Substitutions in a nanobody against an SMI1 / KNR4 family protein

The target is a bacterial SMI1 / KNR4 family protein: MSNIVDKIKSIKDVSAIKGCTTAQIREAQESLDLVFPDEYIEYVKAFGCIDFGSTEWTGLNIQGRLNTVTATQQEKNVNNAFPKKSFVLEDLAIDAKKIVVDEDGKVYLLQYEKISPLCDSITEYLDMCIKKNR

The starting nanobody, numbered sequentially rather than by an antibody scheme, is: DVQLVESGGGVVQPGGSLRLSCVASGYTFGFFRLGWYRQAPGKEREKVAHIFKDGIIMYADSAKGRFTISRDESKNTVYLQMNSLRPEDTAAYYCRAELSPDGPAYWGQGTLVTVSS

Computed backbone of the complex, before any changes:
């Protein structure tokens, strides 16, 4: 059975940074007052952060706009509709679209103040990203 | 408009090092991503590394630990320091620039790196 780590490794031209530590995960969860879903934890431990094609995911062990805590707090500060116990996985940088994930790993599209279900897992969202970049 | 000129390629023995340079010009508002790709004979072109405008650096798995990308903004130059070179690193190395996420990519002419004993 492939997990999210194996699927990411198979992506043509994926690039990454260094994976984060468990301490960095704990600190991020405290800062955001949430528990990351298992797939997100596996992803950031292995890669820290990834990009491929037009896809740029947030992560840990990185500073700035791709840091998960930074990206999430910035959106919460300017968007009262930001859902509880959720974090920003990707800023699509078009029409205020953000990809948001909750503690159960469910994935939503946040656009302005509208929240719409997108898919049921981070792995499913990864499959969408892979298809978009073909 | 956009021009990318690579240099620094050559022939080296396994375990050796090379530093590639790419001088970029012809863009007014900077770049979104700037970096290196390579193409070995009979293979598809593949990513090596890139730098985002805000300084974030990403590496392909094959480059991690052996290659270092950097830039000198004052010279509009991006570098690829390649250490511990292997025969599998033999390829034409291309500089690639994207000025925006949805815009076209711009490529240099390439510089040849040959790693052989």
């Amino acid at each position: 059975m492939s997990n999210i780590v194996d699927k990411i490794k198979s992506i043509k031209d994926v690039s990454a940074i260094k994976g984060c530590t468990t301490a960095q995960i704990r600190e991020a969860q405290e800062s955001l007052d949430l528990v990351f879903p298992d797939e997100y934890i596996e992803y950031v431990k292995a890669f820290g952060c990834i990009d491929f094609g037009s896809t740029e995911w947030t992560g840990l062990n990185i500073q700035g706009r791709l840091n998960t805590v930074t990206a999430t707090q910035q959106e919460k500060n300017v968007n009262n509709a930001f859902p509880k116990k959720s974090f920003v996985l990707e800023d699509l940088a078009i029409d205020a679209k953000k990809i948001v994930v909750d503690e159960d790993g469910k994935v939503y599209l946040l656009q302005y103040e509208k929240i719409s279900p997108l898919c049921d897992s981070i792995t499913e969202y990864l499959d969408m990203c892979i298809k978009k970049n073909r | 408009d956009v021009q990318l000129v690579e240099s620094g390629g050559g022939v080296v023995q396994p375990g050796g090092s090379l530093r590639l340079s790419c001088v970029a010009s012809g863009y007014t508002f900077g770049f979104f991503r700037l970096g290196w790709y390579r193409q070995a004979p009979g293979k598809e072109r593949e990513k090596v590394a890139h730098i985002f405008k805000d300084g974030i650096i990403m590496y392909a798995d094959s480059a991690k630990g052996r290659f270092t990308i950097s830039r000198d903004e004052s010279k509009n130059t991006v570098y690829l320091q390649m250490n511990s070179l292997r025969p599998e690193d033999t390829a034409a190395y291309y500089c690639r620039a994207e000025l925006s996420p949805d815009g076209p990519a711009y490529w240099g002419q390439g510089t040849l790196v040959t790693v052989s004993s």

Every structure and every effect on binding described here is a computed prediction, not a measurement.

1. The first candidate changes Y to T at position 59, in the binder's CDR2, and is predicted to impair binding severely. Y59 makes a backbone-to-backbone hydrogen bond with target A16, whereas T59 only grazes target S15 and A16. Binder R45 also loses its backbone hydrogen bond to target K12. Threonine has the same backbone atoms to offer, so the tyrosine side chain probably helps hold them in place. The starting design remains the reference, our best design so far.

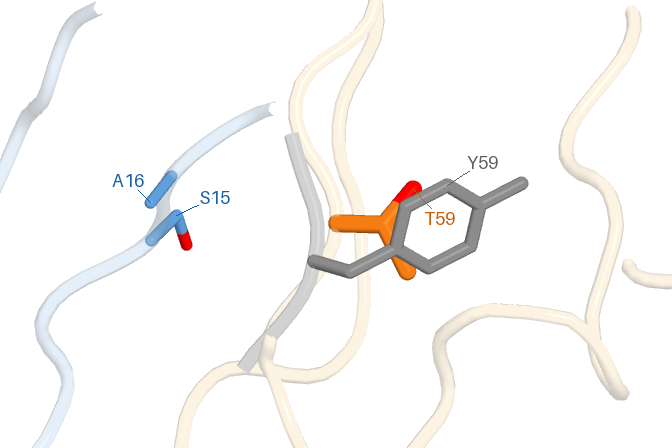
Y to T at position 59 near target S15 and A16, with the old side chain gray, the new one orange and target residues blue. Only one of the repeated predictions is pictured each time, with dashes for its possible hydrogen bonds; the description keeps to bonds found in a majority of the models.

2. Next come two substitutions in CDR3, D to Y at position 102 and A to G at position 105. Together they are predicted to improve binding. D102 has no lasting contact with the target, but Y102 lies against target S54 and I94 and hydrogen-bonds to the backbone of target L92. Position 105 makes no steady contact either way. The contacts point to the tyrosine, though this candidate cannot separate the two effects. Both substitutions enter the reference.

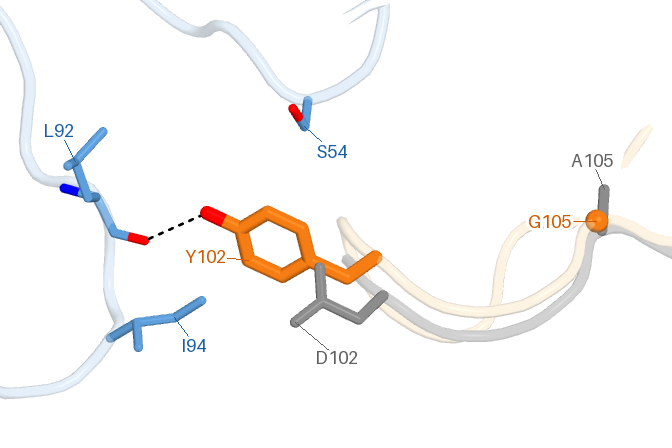
D to Y at position 102 and A to G at position 105, with target S54, L92 and I94.

3. Now take Y to G at position 102, keeping G105. This candidate underperforms in silico. Without a side chain, the position gives up its packing against target S54 and I94 and its hydrogen bond to target L92. That supports a contribution from the tyrosine itself, and Y102 stays.

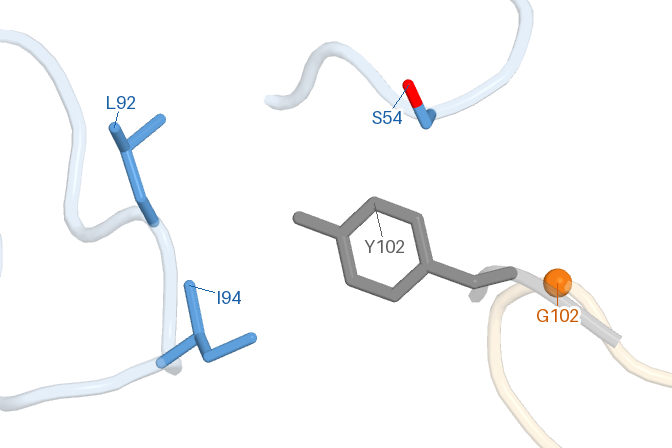
Y to G at position 102, with target S54, L92 and I94.

4. In CDR2, we have I to Y at position 56, which is predicted to destabilize the complex greatly. Binder I56 rests against target I62 and L66, an aliphatic side chain on an aliphatic patch. With tyrosine, no reliable binding arrangement emerges, so we have no new contacts to read. A plausible inference is that the long ring is too bulky for this patch. We keep isoleucine.

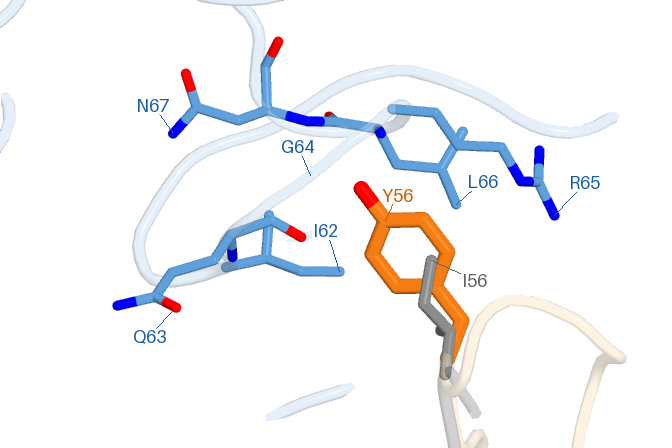
I to Y at position 56, overlaid on the reference pose, with target I62, R65, L66 and their neighbours.

5. Changing P to L at position 101, in CDR3, gives a candidate that outperforms the reference in silico. The proline only brushes target S54, while leucine reaches out to pack against both S54 and E56 of the target. Even polar residues have carbon atoms that a hydrophobic side chain can cover, and that added coverage may explain the gain. L101 is carried forward.

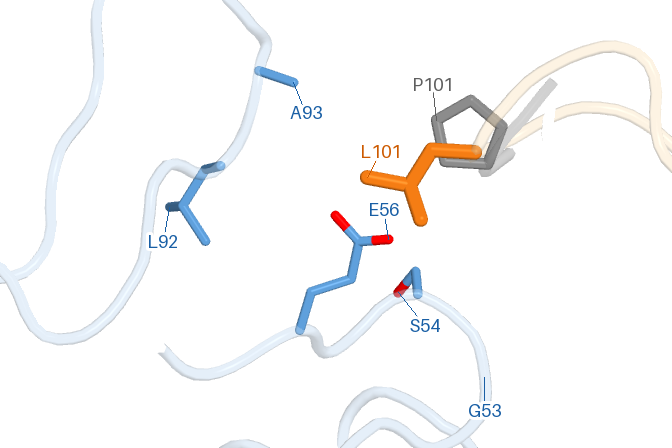
P to L at position 101, with target G53, S54, E56, L92 and A93.

6. This candidate carries Y to N at position 102, and the predicted result is a large loss of binding. In the current reference, Y102 packs against target S54 and hydrogen-bonds to the backbone of target L92. Asparagine barely reaches S54. Elsewhere, binder F32 comes away from target E56, and binder K47 stops packing against target S15. Asparagine can donate hydrogen bonds, but like aspartate and glycine it seems to lack the reach needed here. The reference is unchanged.

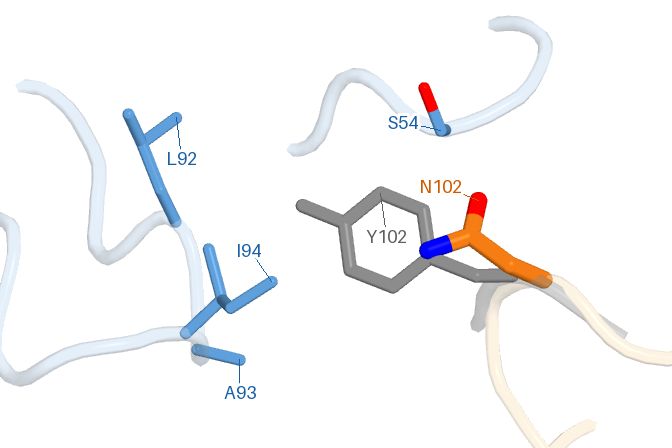
Y to N at position 102, with target S54, L92, A93 and I94.

7. With F to L at position 52, in CDR2, predicted binding stays about the same. The binder's phenylalanine lies against target D51 and E56, while leucine only skims these and target R65 and L66. Binder D54 gains packing against target R65, and binder K64 loses its contact with target A16. The ring therefore appears dispensable when a smaller hydrophobic group replaces it. With no advantage to leucine, F52 stays.

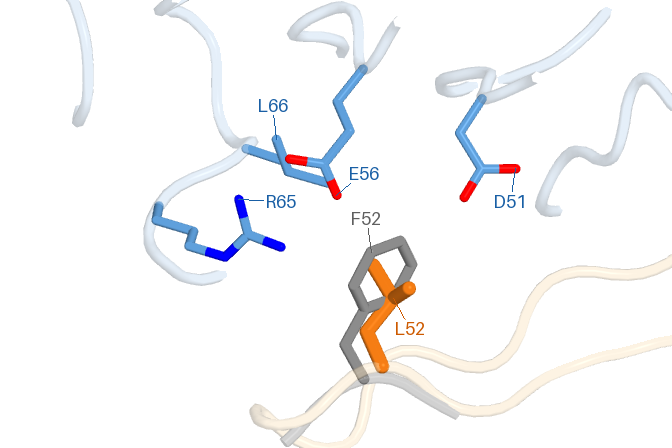
F to L at position 52, with target D51, E56, R65 and L66.

8. Also in CDR2, M to Y at position 58 is predicted to impair binding drastically. Binder M58 nestles among target S15, A16, C49, I50 and D51, and the tyrosine candidate has no dependable placement on the target. Methionine is slender and flexible, and it probably follows the shape of this site in a way a rigid ring cannot. The reference keeps it.

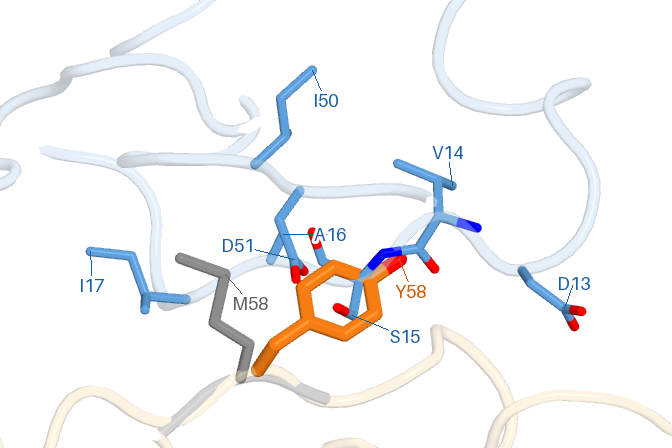
M to Y at position 58, overlaid on the reference pose, with target D13 through I17, I50 and D51.

9. Consider F to R at position 52. The candidate underperforms by a wide margin in silico. Where phenylalanine simply packs against target D51 and E56, arginine forms salt bridges with both and packs against target E56 and L66. However, it also brings a positive charge close to target R65, and binder K47 loses its packing against target S15. Repulsion and the cost of taking a charge out of water may outweigh the new salt bridges, which would fit the tolerance for neutral leucine. F52 is retained.

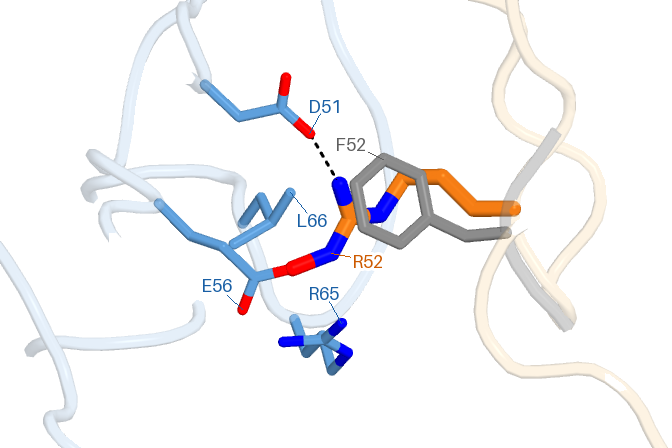
F to R at position 52, with target D51, E56, R65 and L66.

10. The next substitution, M to P at position 58, is predicted to destabilize the complex severely. No trustworthy pose is found to replace the one in which methionine fits between target S15, A16 and the stretch from C49 to D51. Proline is short and constrains the backbone, so it may both leave a gap and distort the binder. Like tyrosine, it lacks methionine's flexible reach. We keep M58.

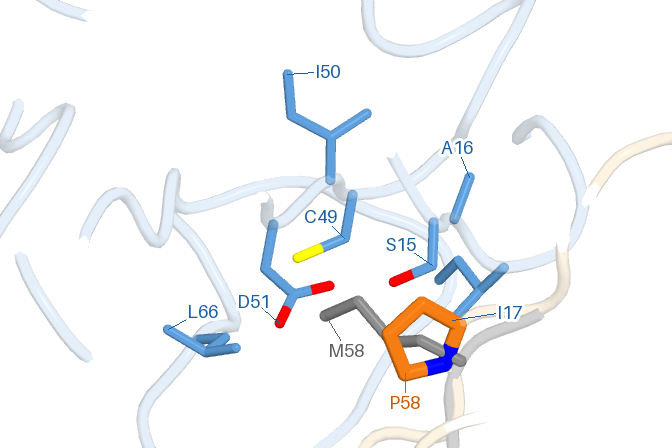
M to P at position 58, overlaid on the reference pose, with target S15 through I17, C49 through D51, and L66.

11. In CDR1, F to Y at position 32 is predicted to improve binding. Phenylalanine already packs against target E56, and tyrosine preserves that contact while adding a hydrogen bond to the same residue. Next door, binder R33 gains a salt bridge with target E56. A hydroxyl is a natural partner for a carboxylate, and it may help orient the glutamate toward the arginine. Y32 joins the reference.

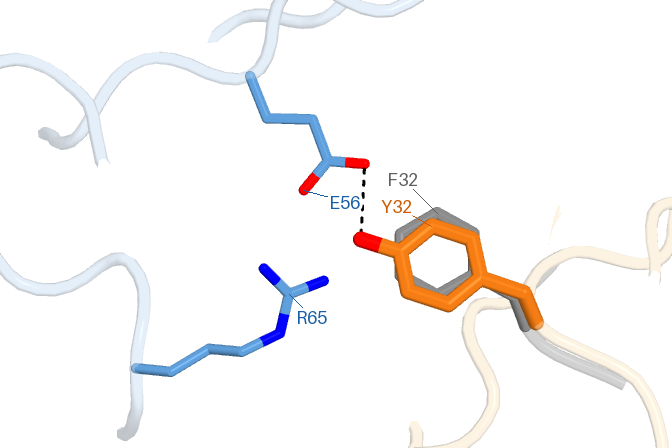
F to Y at position 32, with target E56 and R65.

12. Here we combine Y to D at position 32 with L to P at position 101, and the candidate falls far below the reference in silico. Both original side chains pack against target E56, with Y32 also hydrogen-bonding to it and L101 also covering target S54. The candidate yields no credible pose. Aspartate could repel the glutamate, and proline undoes an earlier gain, but this comparison cannot divide the loss between them. Neither is adopted.

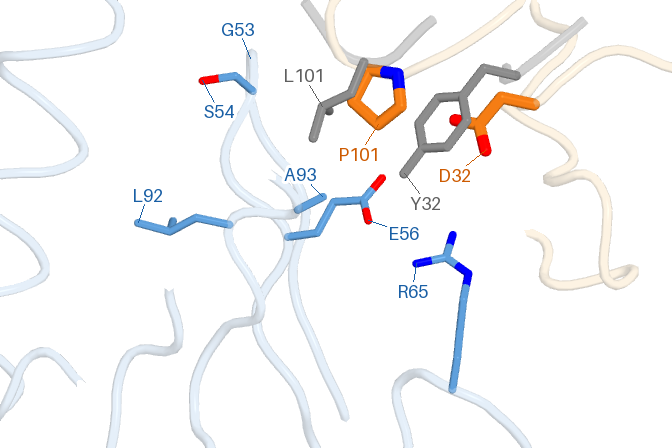
Y to D at position 32 and L to P at position 101, with target G53, S54, E56, R65, L92 and A93.

13. For D to R at position 54, in CDR2, the prediction is severely impaired binding. Binder D54 forms a salt bridge with target R65, and with arginine in its place the nanobody cannot be positioned with confidence. The likely reason is that reversing the charge turns an attraction into a repulsion. D54 remains.

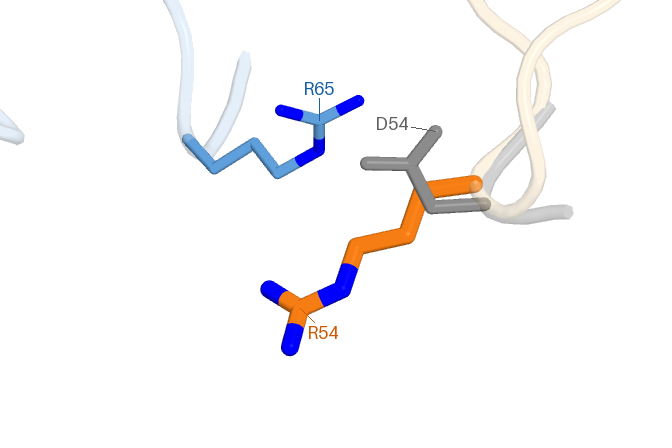
D to R at position 54, overlaid on the reference pose, with target R65.

14. This candidate pairs Y to N at position 32 with F to W at position 52. The complex is predicted to be strongly destabilized. N32 has no steady contact, so tyrosine's packing and hydrogen bond with target E56 disappear. W52 still lies against target D51 and E56, and binder I56 gains contact with target R65. Meanwhile, binder R33 loses its salt bridge with target E56, and binder H50 its hydrogen bond to target D51. The short asparagine, the bulky tryptophan or both could be responsible. The reference stands.

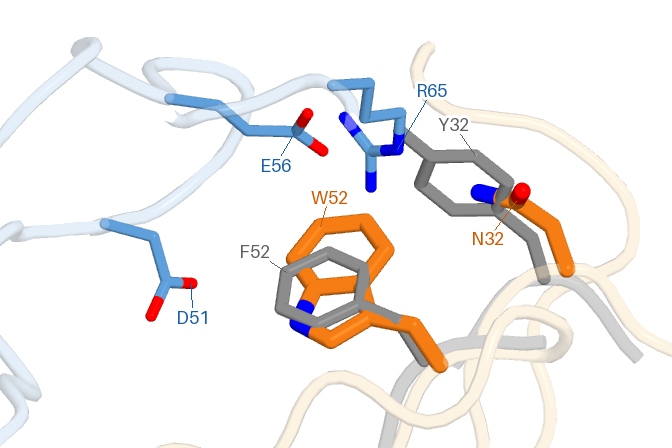
Y to N at position 32 and F to W at position 52, with target D51, E56 and R65.

15. Now we see Y to D at position 32 on its own, and it underperforms badly in silico. Aspartate keeps none of tyrosine's contacts with target E56. Binder R33 loses its salt bridge to that glutamate and binder K47 its packing against target S15, although binder Y102 picks up target I94. This substitution alone is thus enough for a large predicted loss. The position appears to need a ring that reaches E56, and a negative charge probably makes matters worse. Y32 stays.

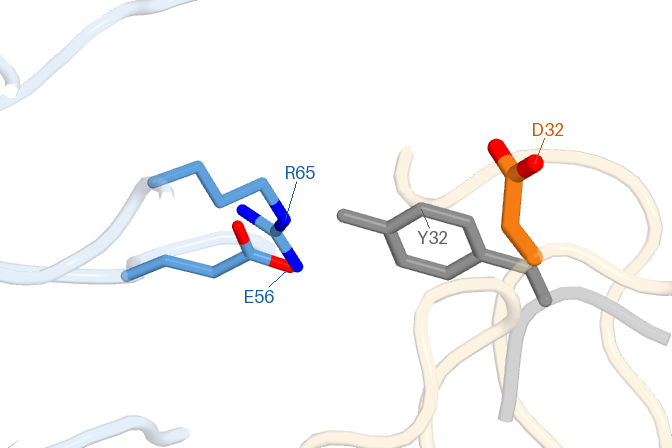
Y to D at position 32, with target E56 and R65.

16. Two CDR2 substitutions come together, H to F at position 50 and I to W at position 56. They are predicted to impair binding greatly. In the reference, binder H50 hydrogen-bonds to target D51, and binder I56 sits against target I62 and L66. The candidate has no reliable pose. Phenylalanine's side chain cannot make that hydrogen bond, and tryptophan may crowd the patch as tyrosine seemed to, but their effects cannot be separated. We carry neither forward.

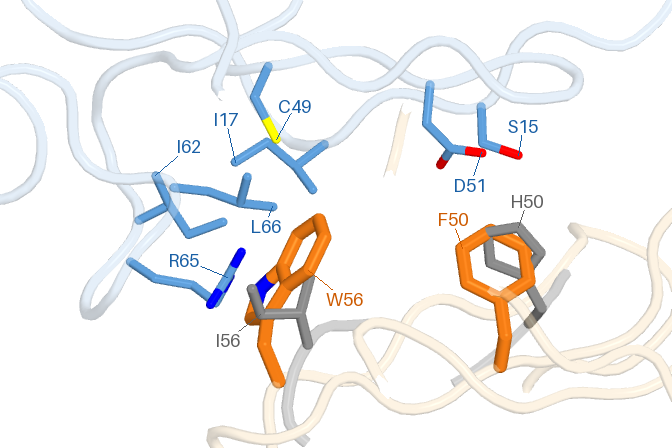
H to F at position 50 and I to W at position 56, with target S15, I17, C49, D51, I62, R65 and L66.

17. We turn to I to Y at position 57, in CDR2, with L to T at position 101, in CDR3. The candidate underperforms in silico. Position 57 only grazes target I17 with either side chain. T101 keeps leucine's contact with target S54 but no longer packs against target E56. That shorter reach would fit the earlier preference for leucine over proline, though the tyrosine may also contribute. The reference keeps I57 and L101.

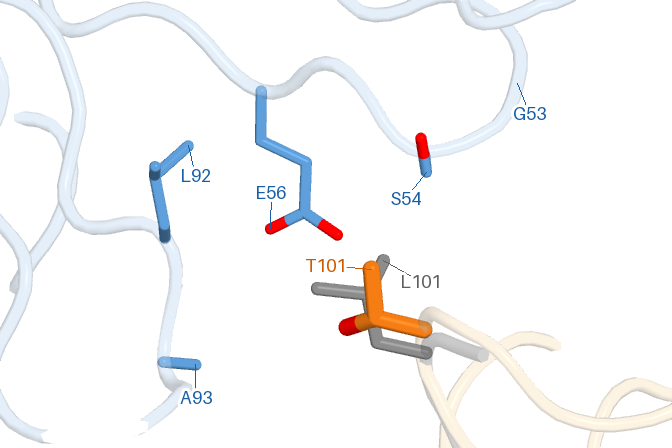
L to T at position 101, with target G53, S54, E56, L92 and A93.

The best design overall is candidate 11, which carries F to Y at position 32, P to L at position 101, D to Y at position 102 and A to G at position 105. It far outperforms the starting nanobody in silico, and its interface is predicted with confidence.

Its sequence is: DVQLVESGGGVVQPGGSLRLSCVASGYTFGFYRLGWYRQAPGKEREKVAHIFKDGIIMYADSAKGRFTISRDESKNTVYLQMNSLRPEDTAAYYCRAELSLYGPGYWGQGTLVTVSS

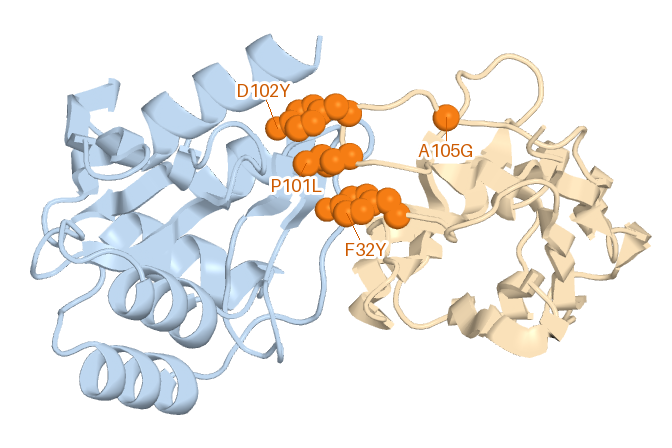
The final complex, with the target pale blue, the binder pale orange and the side chains that differ from the start as orange spheres.

So what does this target want from a binder? Around its acidic D51 and E56, the predictions favor well-placed hydrogen-bond donors and positive charges. Binder R33 bridges to both, Y32 bonds to E56, and H50 and K47 engage D51. Target R65 appears to want an acidic partner at binder position 54. Between these opposite charges, position 52 does best with a neutral hydrophobic side chain, either phenylalanine or leucine.

The predictions also favor a close fit in CDR2, with isoleucine at 56 against target I62 and L66, flexible methionine at 58, and tyrosine at 59, whose backbone pairs with target A16. In CDR3 they favor reach, with leucine at 101 covering target S54 and E56, and tyrosine at 102 extending to the backbone of target L92. The binder's framework residues E44, R45, K47 and K64 hold the target's loop from K12 to I17, although no candidate tests them, and the effect of G105 is never isolated.

What the predictions argue against is a short side chain at binder position 32 or 102, arginine at 52 or 54, a bulky ring at 56 or 58, proline at 58 or 101, and threonine at 59.